Mutations in a nanobody designed against a PqqD family protein

The target was a PqqD family protein from Flavobacterium, possibly a single domain of it.

Target sequence: MKFKITVPAGYQVKNYGNDNLDINVILENKEIFFATLFTTNNIKMLLERDESAFFWAHTMVILKDLKKETIKKFVQEAIDSESLEAIFYKIGNLGQTKGYPSKFEKITDFSNKSE

Starting nanobody, numbered sequentially along the chain: QVQLQESGGGLVQAGGSLRLSCAASERISSFKSVGWFRQGPGKEREFAAAIIRLTDRTYYADSVKGRFTISRDNDKNTVYLQMNSLKPDDTAVYYCAAQLLSRLGLAVYEEVYDYWGQGTQVTVSS

Every structure and outcome described here was predicted by computation, and none was measured.

1. The first variant changed the nanobody's R to K at position 57 (CDR2) and L to M at position 106 (CDR3). It ranked higher than the starting design and became the reference. Lysine kept the salt bridge to target D19, the contact with Y11 and the backbone hydrogen bond at N20, but lost the bond at Q12. Methionine still lay against target P8 and D22 to N24, trading F34 for V7. Its flexible chain may have fitted better, though neither mutation was tested alone.

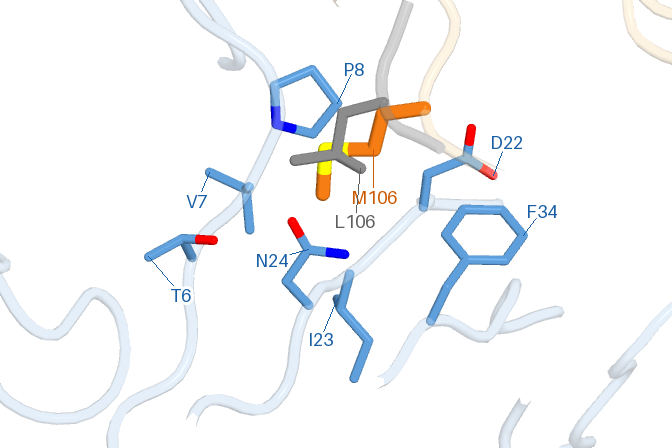
L to M at position 106 is shown near target V7, P8 and N24, with the old side chain gray, the new one orange and target residues blue. Only one of the repeated predictions is pictured each time, with dashes for its possible hydrogen bonds; only those that persist from model to model count as bonds in the text.

2. Y to Q at position 59 (CDR2), with G to N at 105 and E to K at 111 (CDR3), ranked far lower. The complex could not be modelled reliably. In the reference, Y59 had rested on target P8 and E111 had bonded to the backbone of target K98, so removing the ring or placing like charges together may have been costly.

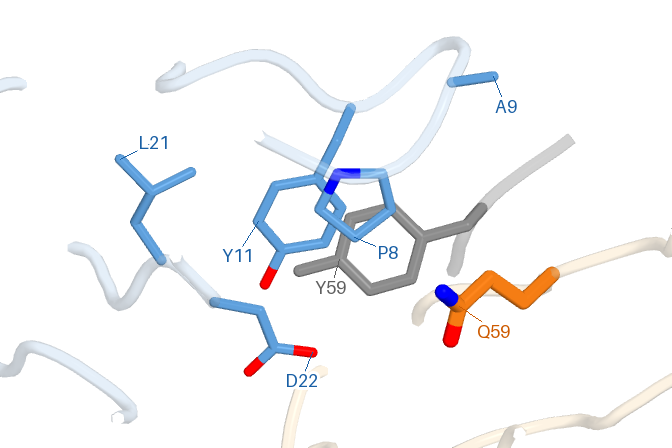
Y to Q at position 59 is shown near target P8, A9 and Y11.

3. A variant with R to K at position 53, L to G at 54 and Y to F at 109 was expected to be a weaker binder. In CDR2, position 53 remained marginal, while glycine kept the backbone hydrogen bond to target R49 but had no side chain to meet F55. In CDR3, phenylalanine retained target Y100 and exchanged G99 for K106 and I107. The lost hydrophobic contact at 54 was one plausible cause.

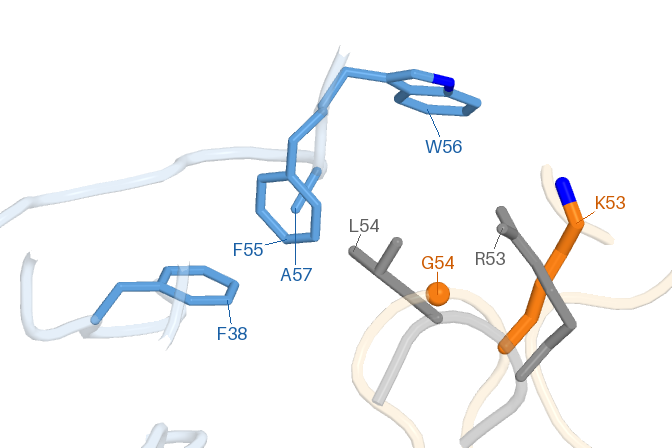
L to G at position 54 and R to K at 53 are shown near target F55 and W56.

4. Combining L to W at position 54, Y to S at 59 and L to D at 101 (CDR3) ranked far lower, with no dependable docking arrangement. Tryptophan may have crowded the space beside target F55, and serine offered little to replace the ring against target P8.

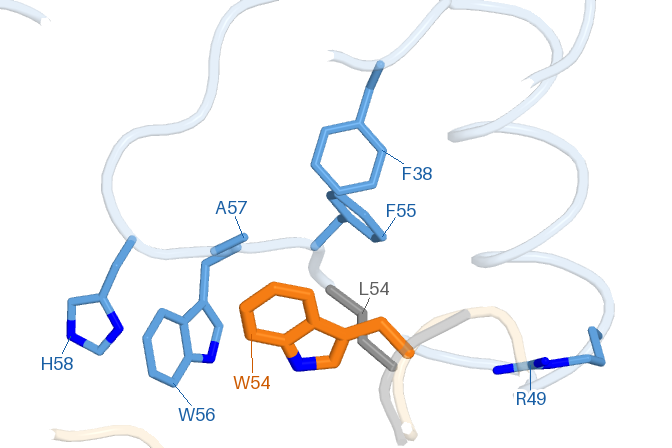
L to W at position 54 is overlaid on the reference pose near target F38, R49 and F55.

5. With D to L at position 56 (CDR2), Y to T at 59 and L to V at 101, the nanobody was expected to be a much weaker binder. Leucine touched target R49 but could not form aspartate's salt bridge. Threonine kept target P8 and bonded to the A9 backbone, and valine reached target W56. These gains apparently did not repay the loss of a charge and a ring.

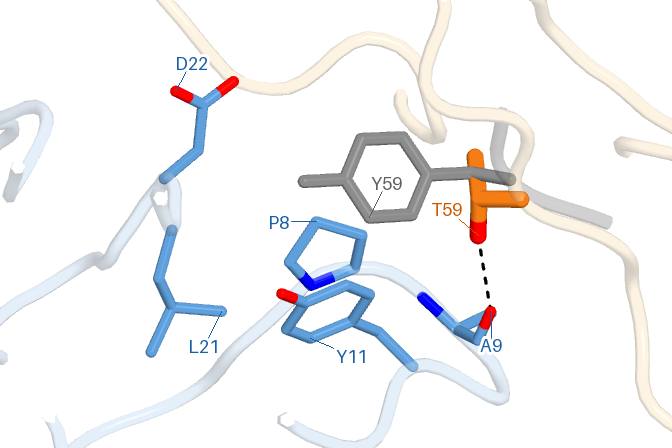
Y to T at position 59 is shown near target P8, A9 and Y11.

6. The CDR3 mutations L to R at position 100, V to H at 108 and V to N at 112 ranked higher and were carried into a new reference. Valine had touched target P8, whereas histidine also met A9 and hydrogen-bonded to its backbone. Framework F47 reached target A9 too, and L104 regained target F34. Positions 100 and 112 had no lasting contact before or after, making histidine the likeliest contributor, although it was not isolated.

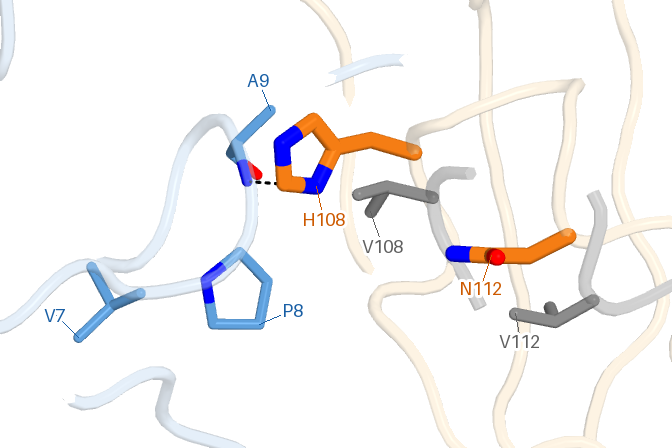
V to H at position 108 and V to N at 112 are shown with target V7, P8 and A9.

7. A much weaker binder was predicted for T to I at position 55 (CDR2), L to K at 101 and H to F at 108. Isoleucine added target F38 and lysine met target W56. Phenylalanine, however, lacked histidine's polar ring atoms and lost both the contact and the hydrogen bond with target A9. The salt bridge from K32 (CDR1) to target D22 also disappeared, and these losses probably outweighed the gains.

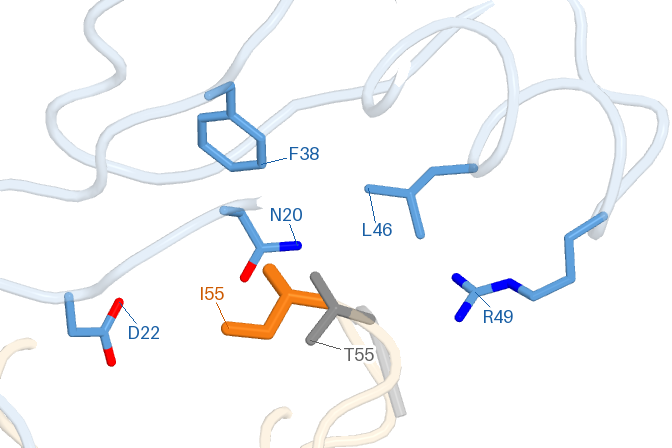
T to I at position 55 is shown near target N20, F38 and L46.

8. Changing M to G at position 106 and Y to G at 109 ranked far lower, and the nanobody's placement became uncertain. The mutations removed the side chains that had covered the target around P8 and N24 and at G99 and Y100. Glycines may also have loosened CDR3.

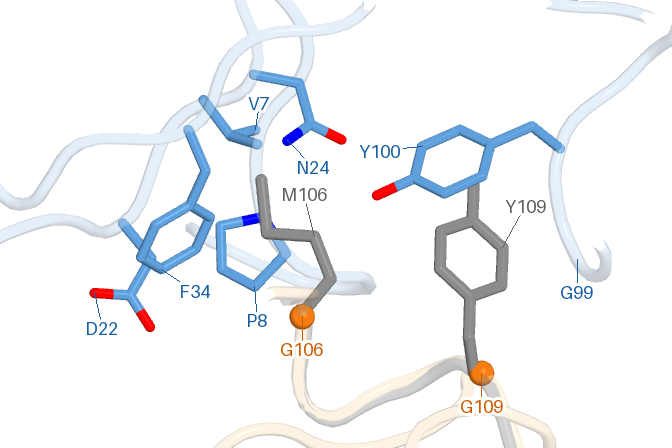
M to G at position 106 and Y to G at 109 are overlaid on the reference pose near target P8, N24 and Y100.

9. The variant carrying L to T at position 54, D to Y at 56 and L to Y at 101 was expected to be a far weaker binder. Threonine only grazed target F55 and lost the backbone bond to R49. Y56 hydrogen-bonded to target D50 but gave up the R49 salt bridge, while Y101 met target W56. The weakened hold around R49 was a likely cause.

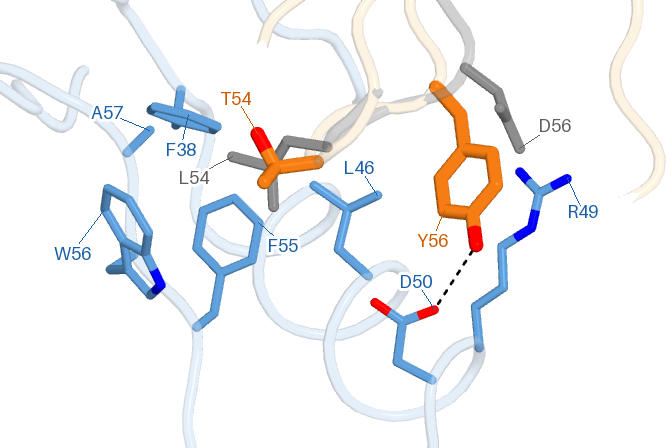
L to T at position 54 and D to Y at 56 are shown near target R49, D50 and F55.

10. Y to L at position 59, L to Q at 101 and S to Y at 102 (CDR3) together ranked much lower. Tyrosine at 59 had been spanning target P8 and Y11, but leucine reached only P8. The other positions stayed at the fringe near target H58, so the missing ring was the most visible explanation.

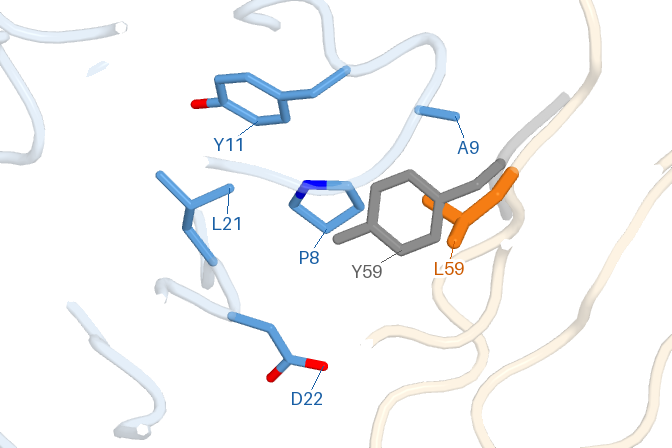
Y to L at position 59 is shown near target P8 and Y11.

11. Mutating Y to N at position 59, H to L at 108 and Y to L at 109 gave a variant that ranked far lower. No trustworthy complex emerged. Rings that had met target P8, A9, Y11 and Y100 were removed together, so their separate importance could not be judged.

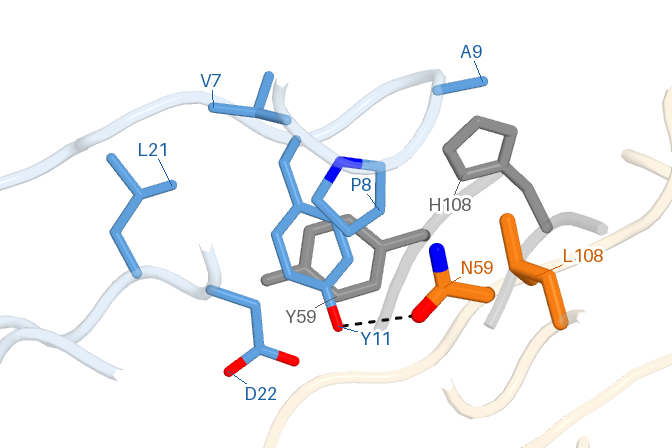
Y to N at position 59 and H to L at 108 are shown near target P8, A9 and Y11.

12. With R to F at position 53, L to E at 101 and S to E at 102, the variant was expected to be a stronger binder, and it became the reference. L101 had only brushed target W56 and H58, whereas glutamate hydrogen-bonded to H58, a natural partner for a carboxylate. F53 and E102 remained peripheral. The new bond may have helped, as may removing a positive charge near target R49.

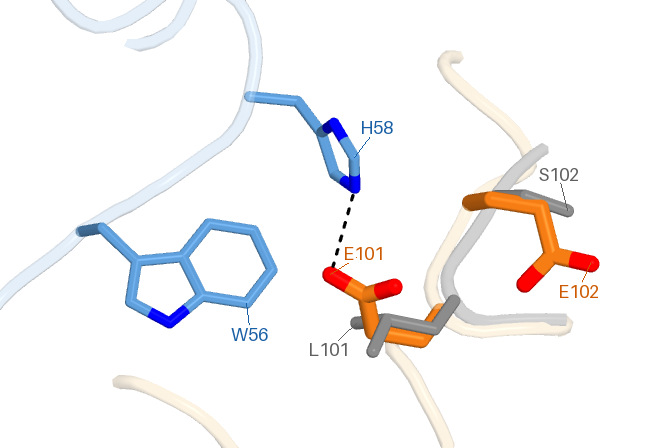
L to E at position 101 and S to E at 102 are shown near target W56 and H58.

13. K to R at position 57, E to P at 102 and L to P at 104 (CDR3) ranked far lower. Arginine reproduced lysine's contacts, P102 met target W56, and P104 kept leucine's target partners F34, H58 and Y89. E101 lost its bond to H58, but the contacts hardly explained so large a fall. The prolines may have strained the loop.

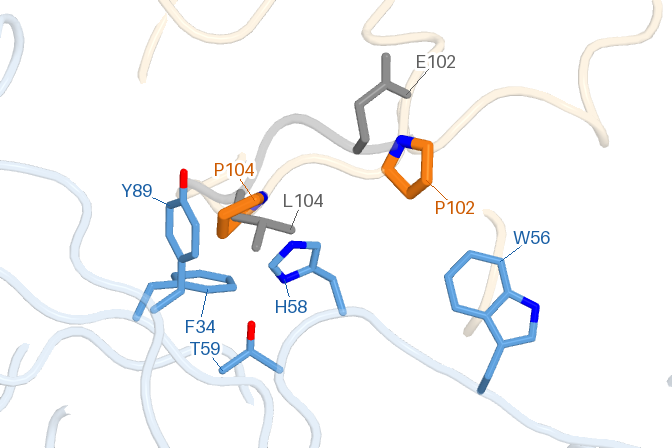
L to P at position 104 and E to P at 102 are shown near target F34, W56, H58 and Y89.

14. A weaker binder was expected from T to I at position 55 with M to L at 106. Isoleucine touched target N20 and F38 as threonine had, and leucine added target T6 and F34 to methionine's partners. The contacts did not explain the result, although it agreed with the first variant in favoring a design with methionine.

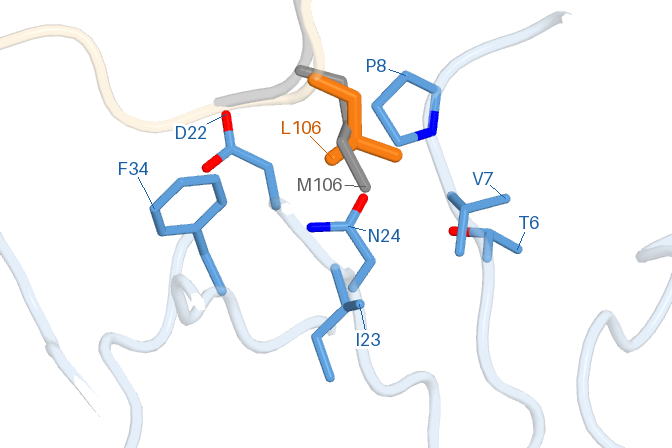
M to L at position 106 is shown near target T6, P8, N24 and F34.

15. The pair E to M at position 101 and M to Q at 106 ranked lower. M101 lost the hydrogen bond to target H58. Q106 bonded to target N24 and the backbones of T6 and D22, but no longer lay against I23. These new bonds may not have offset the cost of taking a polar amide out of water.

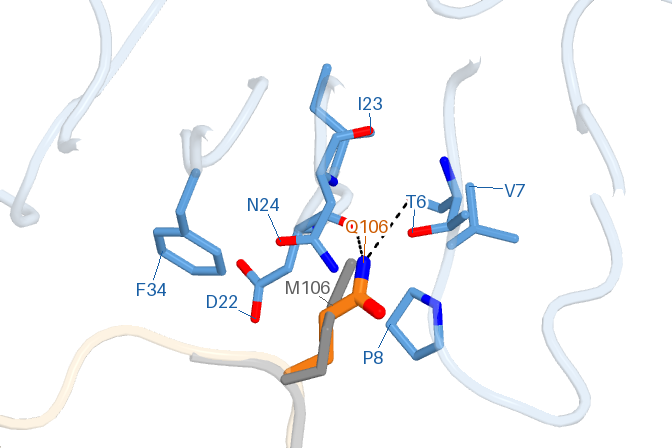
M to Q at position 106 is shown near target T6, D22 and N24.

16. With K to V at position 32, Y to H at 59 and L to F at 104, the variant ranked lower. Valine abandoned the salt bridge to target D22, and histidine kept target P8 but not Y11. Phenylalanine added target I91, while E101 lost its bond to target H58. The larger hydrophobic contact apparently did not compensate.

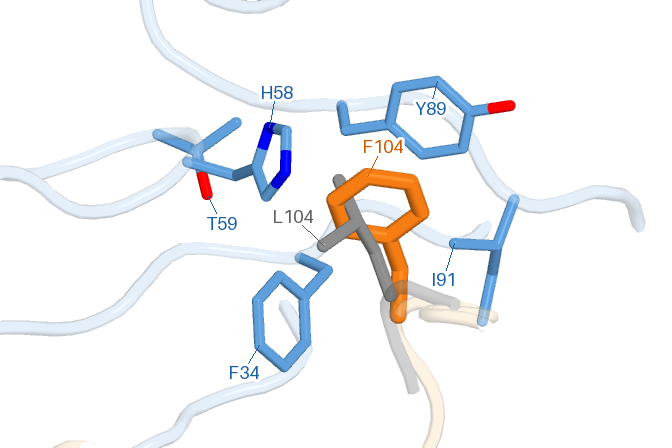
L to F at position 104 is shown near target F34, H58, Y89 and I91.

17. T to V at position 55, Y to D at 59 and Y to S at 109 were expected to yield a much weaker binder. Valine preserved threonine's contacts, but aspartate only skimmed target P8 and A9, and serine lost target G99 and Y100. The links from D56 to target R49 and E101 to target H58 also broke, suggesting that the tyrosines had helped seat the wider interface.

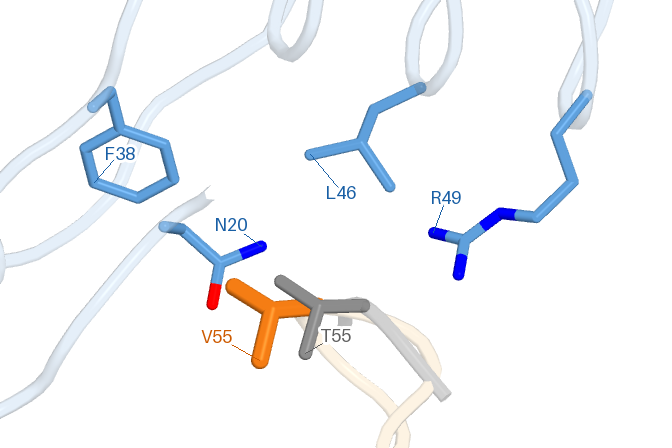
T to V at position 55 is shown near target N20, F38 and L46.

The best design was variant 12, which accumulated the mutations of variants 1, 6 and 12. It ranked far higher than the starting nanobody, and its interface was predicted with confidence.

Final sequence: QVQLQESGGGLVQAGGSLRLSCAASERISSFKSVGWFRQGPGKEREFAAAIIFLTDKTYYADSVKGRFTISRDNDKNTVYLQMNSLKPDDTAVYYCAAQREERLGMAHYEENYDYWGQGTQVTVSS

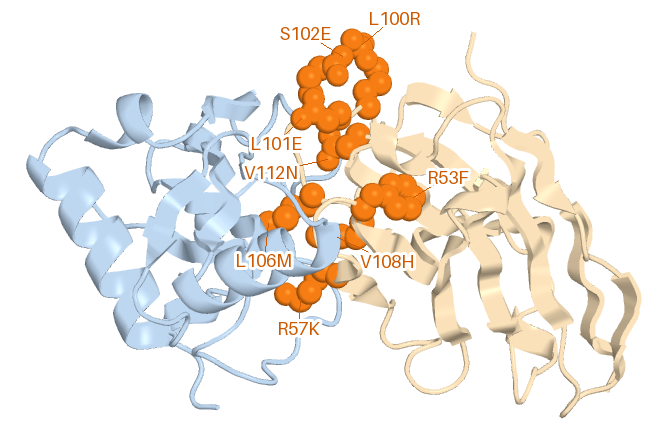
The whole final complex is shown with the target pale blue, the nanobody pale orange and the side chains that differ from the start as orange spheres.

Because mutations always came in groups, preferences at single positions remained inferences. The predictions favored rings against the target's loops: tyrosine at nanobody position 59 for P8 and Y11, histidine at 108 for P8 and the A9 backbone, and tyrosine at 109 for G99 and Y100. They favored medium-sized hydrophobic side chains elsewhere, with L54 against target F55, L104 against target F34, H58 and Y89, and M106 between the target's P8 loop and N24 strand. Charged nanobody residues were best matched to complementary target partners: K32 with D22, D56 with R49, K57 with D19 and E101 with H58.

The predictions disfavored variants that replaced either tyrosine, removed a salt bridge, or put glycine or proline at the contacting positions of CDR3. Added contacts were not enough in themselves, and several variants that gained them still ranked lower.